# Fitting an antibody to a DUF3872 protein

The site on this DUF3872 domain-containing protein from Bacteroidota poses a mixed chemical problem. Its strands and loops place greasy side chains beside polar and charged ones, so a binder must cover the former without stranding the latter. All structures here are models, so read every effect on binding as a computed prediction, not a measurement.

The target sequence: MKNLFLGLVVLITLTITGCDKNEMRIYRPEEPVVTGFDFNLTMEVGTSIIAKYGTQDLKFRIVPLGQEPSTTYKVSFIQFMGTGTVQGENGDFLGQNIDYVLNDRTFKLKYTSHSDTDHFFEVTVKDNFGHIKKKIVKFMPENEVAQGK

The starting antibody Fv: VH: DVQLQESGPSLVKPSQTLSLTCSVTGDSVTSGAWSWIRKFPGNRLEYMGYVYYLDLTNYNPSLKSRISITRDTSKNQYYLDLNSVTTEDTATYYCANMRDFYWGQGTLVTVSA VL: DIVLTQSPATLSVTPGNSVSLSCRASQSVLDNLHWYQQKSHESPRLLIKYATQLASGIPSRFSGSGSGTDFTLSINSVETEDFGMYFCQQQGDSPTTFGGGTKLEIK

HC and LC mark the antibody's heavy and light chains, each numbered sequentially. Residues without a chain label belong to the target. Each variant is compared with the reference, the best design up to that point.

## The CDR-H2 and CDR-L2 tyrosines

What would you expect from HC Y52F/LC Y50N? Expect weaker binding, probably. In the reference, HC Tyr52 rests against Phe120, while LC Tyr50 covers Gln96 and Asn97. The variant removes a hydroxyl from the first and the ring from the second. It yields no reliable model of the complex, and the two effects cannot be separated.

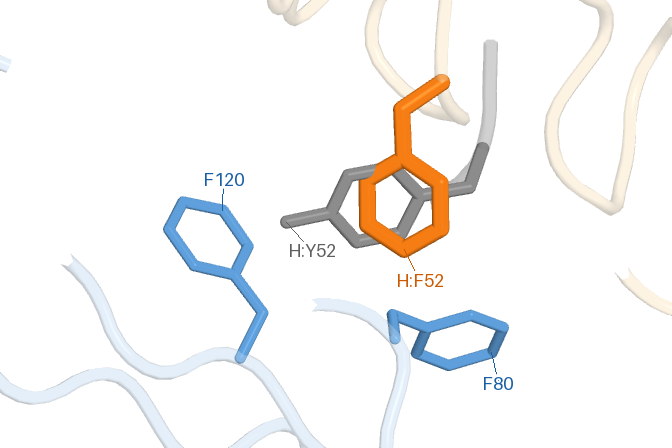
HC Y52F near Phe80 and Phe120, with the old side chain gray, the new one orange and target residues blue. Here and below, any dashes link polar atoms that lie close in one sampled model; a bond that most other predictions lack is treated as absent in the text.

Would HC Y52W disrupt binding? Yes, binding is predicted to weaken. Tryptophan could in principle stack on Phe120 as tyrosine does, but no dependable pose emerges. Aromatic character alone seems insufficient, and tyrosine's size or hydroxyl may matter.

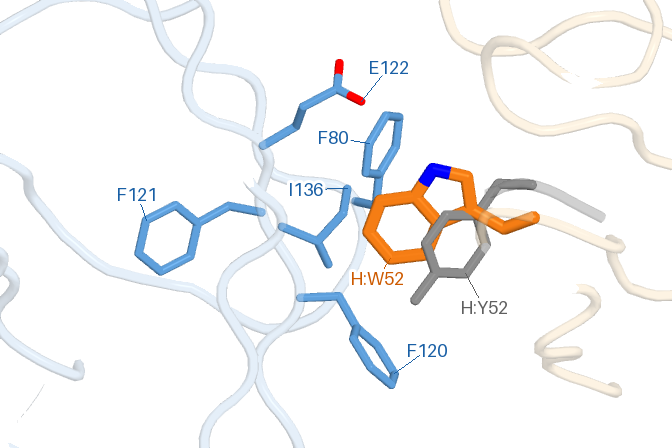
HC Y52W among Phe80, Phe120, Glu122 and Ile136.

Does LC Y50T weaken or strengthen the grip? It is predicted to weaken it greatly. Threonine keeps a hydroxyl but is short and branched, and the modelled placement becomes uncertain. The broad tyrosine side chain probably covers Gln96 and Asn97 in a way threonine cannot.

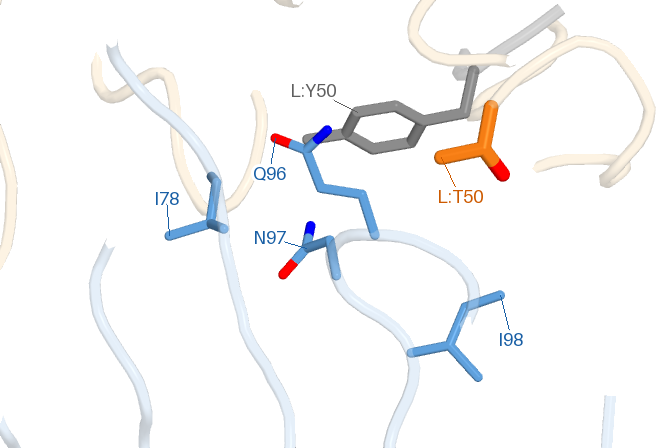
LC Y50T beside Ile78, Gln96, Asn97 and Ile98.

## CDR-L3 and the flanking loops

Does LC Q91H help, hurt or make no difference? It helps in the prediction and becomes the reference. LC Gln91 in CDR-L3 only grazes Gln79, whereas histidine hydrogen-bonds to that residue's backbone, perhaps because a rigid ring holds its polar group in position. Across the interface, HC Tyr53 now meets Phe120, HC Met98 meets Phe80, and HC Arg99 forms a salt bridge with Glu122.

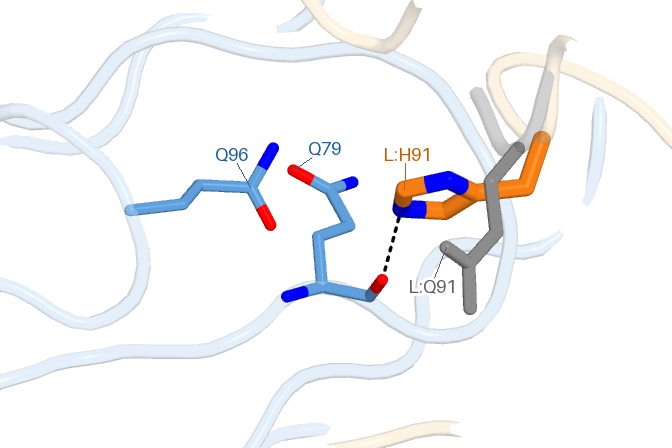
LC Q91H with Gln79 and Gln96.

What should you expect from HC Y52K? Expect much weaker binding, most likely. A flexible, charged chain replaces the ring lying on Phe120, and the complex cannot be modelled with confidence. Lysine is plausibly a poor cover for that greasy surface, reinforcing the apparent preference for tyrosine.

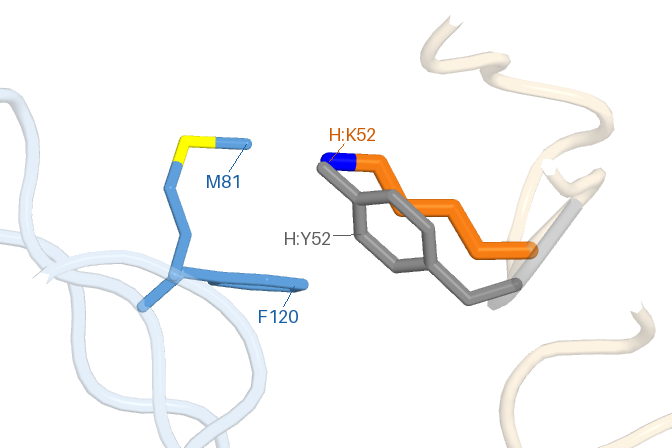
HC Y52K, laid onto the earlier design's pose, near Met81 and Phe120.

Would LC Y50L/G92S disrupt binding? Yes, severely, according to the prediction. In the reference, LC Tyr50 lies over Gln96 and Asn97, and the backbone of LC Gly92 hydrogen-bonds to Thr83. The variant has no trustworthy pose. Leucine may cover those polar residues poorly, or serine may crowd a close backbone approach, but neither is tested alone.

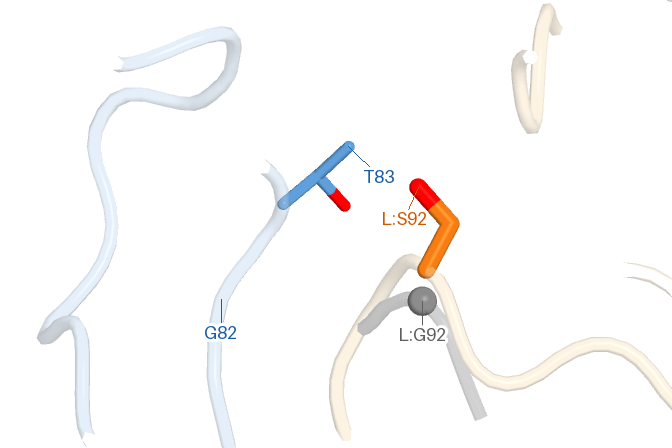
LC G92S, laid onto the earlier design's pose, beside Gly82 and Thr83.

Does LC D93G/P95A loosen or tighten the hold? It tightens the predicted hold greatly, and both changes are carried forward. LC Asp93 only brushes Thr117, while glycine makes a backbone-to-backbone hydrogen bond with Gly82. LC position 95 has no steady contact as either proline or alanine. LC Ser94 settles against Thr117, although the contacts of HC Tyr53 with Phe120 and HC Met98 with Phe80 disappear. Together the changes may free CDR-L3 to follow the target's loop, so credit belongs to the pair.

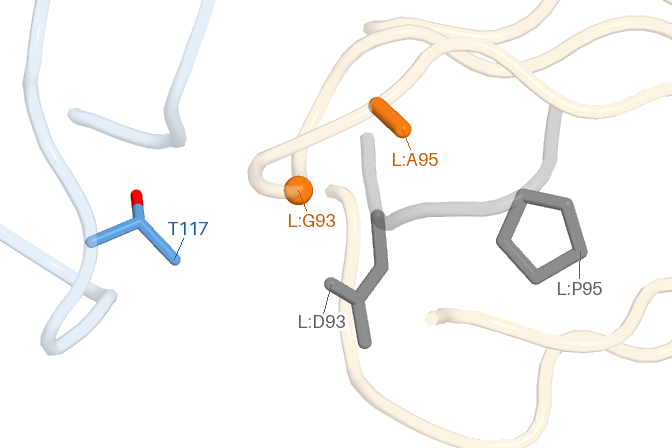
LC D93G/P95A near Thr117.

How does LC T96Y rate: helpful, harmful or neutral? Helpful, by prediction, and it joins the reference. LC Thr96 makes no lasting contact with the target. Tyrosine reaches Phe80, packing against it and hydrogen-bonding to its backbone. A ring tipped with a hydroxyl seems well suited to a spot offering both a greasy face and a polar main chain.

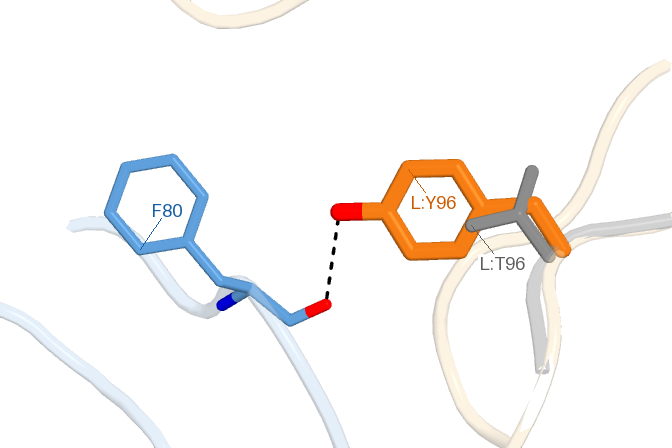
LC T96Y with Phe80.

## Around the Gly82 loop and Gln96

What would you expect of LC D31N? Probably weaker binding. LC Asp31 in CDR-L1 hydrogen-bonds to Gln96, but asparagine makes only glancing contact. The two are nearly the same size, which suggests that the charged carboxylate is the better partner for the glutamine's amide.

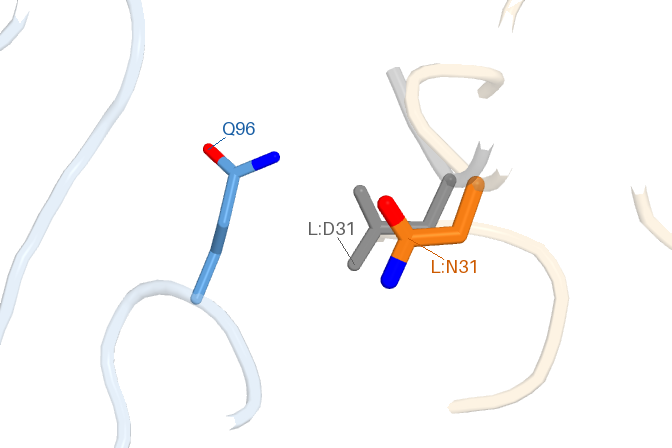
LC D31N beside Gln96.

Would LC L30Y/D31N disrupt binding? Yes, the predicted loss is large. LC Leu30 nestles against Thr83, Gly84 and His114. Tyrosine keeps Thr83, trades Gly84 for Thr85 and hydrogen-bonds to His114. LC Asn31 again lacks the bond to Gln96, merely skimming it and Gly95. The pair fares worse than LC D31N alone, so the bulkier ring probably adds a cost despite its new bond.

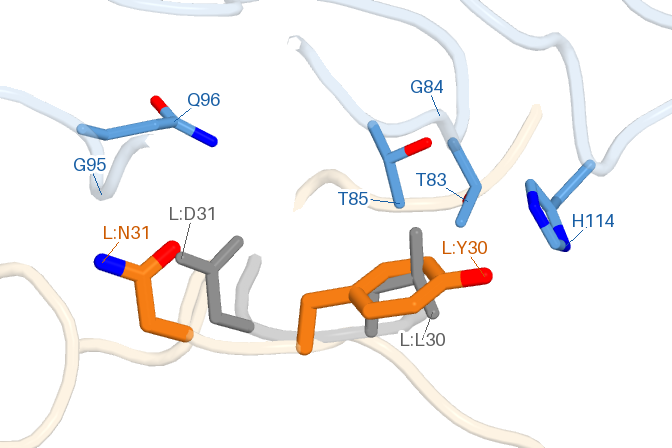
LC L30Y/D31N with Thr83, Gly84, Thr85, Gln96 and His114.

Does LC G93H weaken or strengthen the grip? It weakens the computed grip. The backbone bond from LC Gly93 to Gly82 gives way to faint contacts with Met81, Gly82, Thr83, Ser115 and Thr117, and LC Ser94 loses its packing on Thr117. As with the original aspartate, a side chain here seems to keep the two backbones apart.

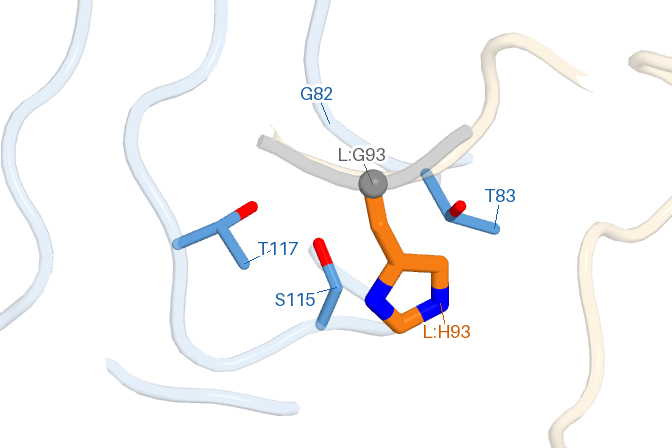
LC G93H near Gly82, Thr83, Ser115 and Thr117.

Is LC H91Y a help, a hindrance or neither? It is a major hindrance in the prediction. Tyrosine leans on Gln79 but loses histidine's hydrogen bond to its backbone, and a new bond from LC Asn32 to the Gly82 backbone does not compensate. Since glutamine also lacks histidine's bond, exact placement of the polar group appears to count for more than bulk.

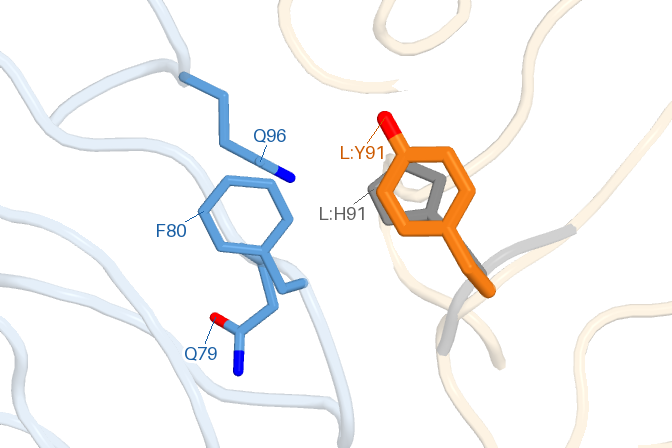
LC H91Y with Gln79, Phe80 and Gln96.

## The strand face and its edges

What would you expect if HC A33L were made? Expect stronger binding, probably, and this variant becomes the reference. Both alanine and leucine at this CDR-H1 position touch Phe80. The partner is unchanged, so the likely explanation is that the larger hydrophobic side chain fills the space against the ring more fully.

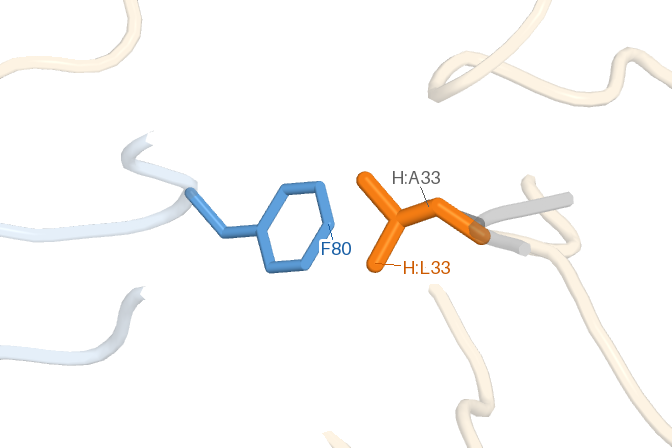
HC A33L against Phe80.

Would HC L56F disrupt binding? No, predicted binding looks undisturbed, and the reference keeps leucine. HC Leu56 in CDR-H2 lightly touches Phe120, Ile136 and Lys138. Phenylalanine lies against Lys138, and LC Tyr50 picks up Ile78. These contacts bring no clear benefit, perhaps because HC position 56 is peripheral.

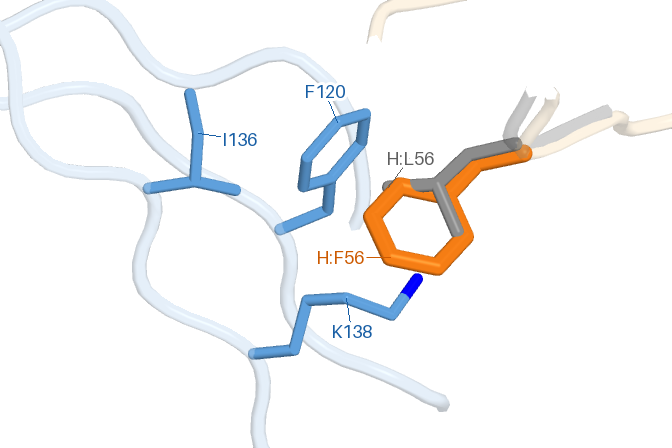
HC L56F near Phe120, Ile136 and Lys138.

Does LC Y50H/S94P loosen or tighten the hold? It loosens the modelled hold. Histidine keeps tyrosine's contact with Gln96 but not Asn97. Proline only grazes Met81 and Thr117, where serine sat against Thr117. LC Gly92 swaps its bonds with Thr83 for one with the Gly82 backbone, and LC Gly93 loses its own bond to Gly82. Proline may be distorting CDR-L3, though the smaller ring at LC position 50 could also contribute.

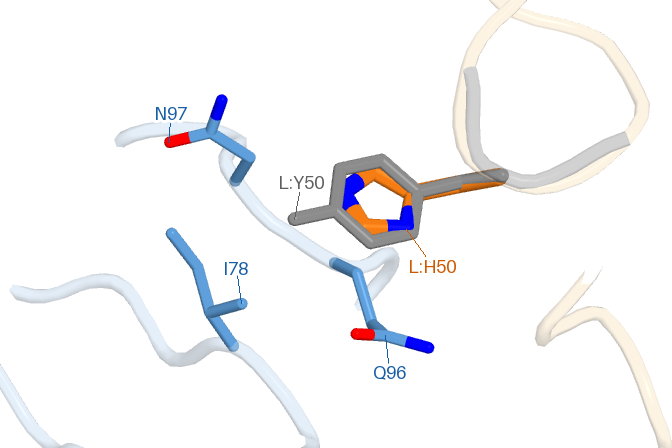
LC Y50H beside Ile78, Gln96 and Asn97.

Does LC K49R help, hurt or leave things alone? It is predicted to be neutral and is not kept. Lysine and arginine at this framework position both carry a positive charge and make only marginal contact with Asn97, so the interface probably changes little.

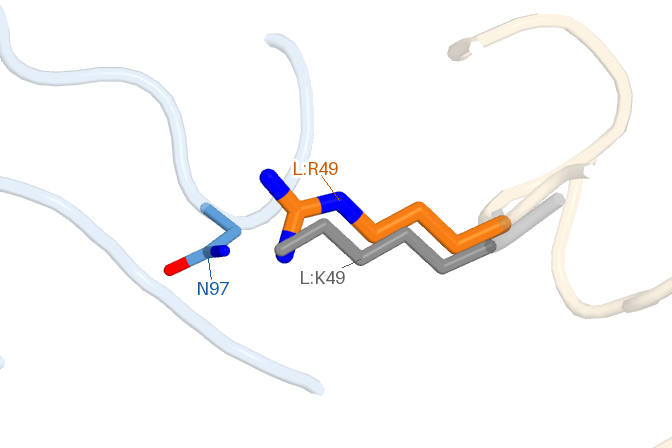
LC K49R near Asn97.

What should you expect from HC L56Q? Expect roughly unchanged binding, so leucine stays. Its light contacts with Phe120, Ile136 and Lys138 give way to a hydrogen bond with Lys138. LC Tyr50 also gains Ile78, and LC Gln53 bonds to Asn97. A bond to an exposed lysine may be worth little when water competes for it, and this position seems to tolerate aliphatic, aromatic and polar side chains alike.

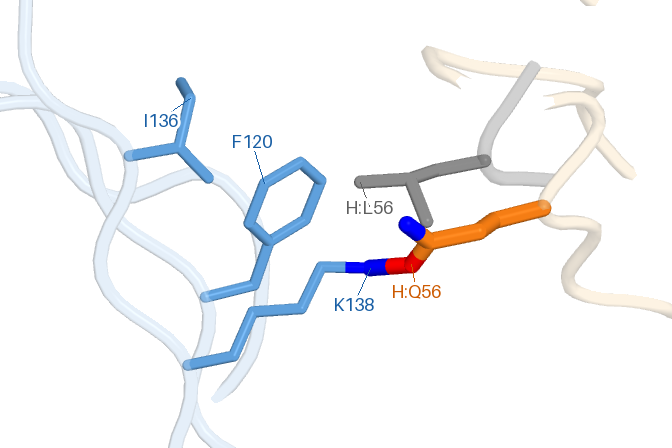
HC L56Q with Phe120, Ile136 and Lys138.

## What the target asks of a binder

The best design carries HC A33L and LC Q91H/D93G/P95A/T96Y. Its interface is modelled confidently, and it is predicted to bind far better than the start.

Its sequence: VH: DVQLQESGPSLVKPSQTLSLTCSVTGDSVTSGLWSWIRKFPGNRLEYMGYVYYLDLTNYNPSLKSRISITRDTSKNQYYLDLNSVTTEDTATYYCANMRDFYWGQGTLVTVSA VL: DIVLTQSPATLSVTPGNSVSLSCRASQSVLDNLHWYQQKSHESPRLLIKYATQLASGIPSRFSGSGSGTDFTLSINSVETEDFGMYFCQQHGGSAYTFGGGTKLEIK

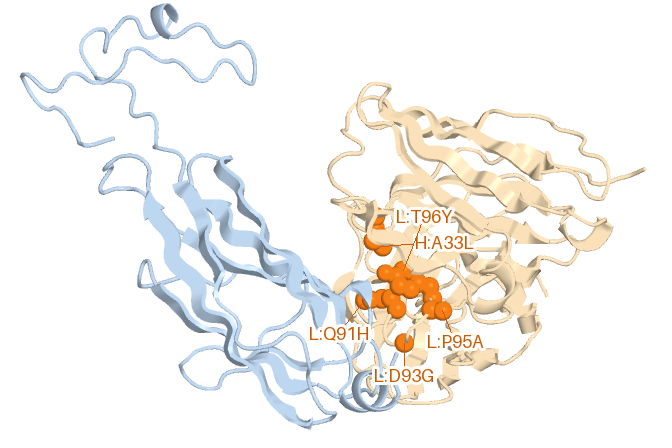
The whole final complex, with the target pale blue, the binder pale orange and side chains that differ from the start shown as orange spheres.

On the strands, the predictions favor hydrophobic cover with well-placed polar groups. HC Leu33 and LC Tyr96 pack against Phe80, with the tyrosine also bonding to its backbone and touching Met81. HC Tyr52 contacts Phe80, Phe120 and Ile136 and hydrogen-bonds to Glu122, a bond that may explain the preference for tyrosine. HC Arg99 pairs with Glu122 too, despite lying near the like-charged Lys134, and LC His91 bonds to the Gln79 backbone.

At the loops, they favor glycines at LC positions 92 and 93 for close backbone bonding to Thr83 and Gly82, with LC Ser94 against Thr117 and the compact LC Leu30 beside Thr83, Gly84 and His114. Gln96 is best served by the carboxylate of LC Asp31 and the broad ring of LC Tyr50.

The predictions argue against replacing HC Tyr52 or LC Tyr50, neutralizing LC Asp31, or adding bulk at LC positions 91 and 93, and probably at LC position 30. The changes tried at HC position 56 and LC position 49 make little predicted difference.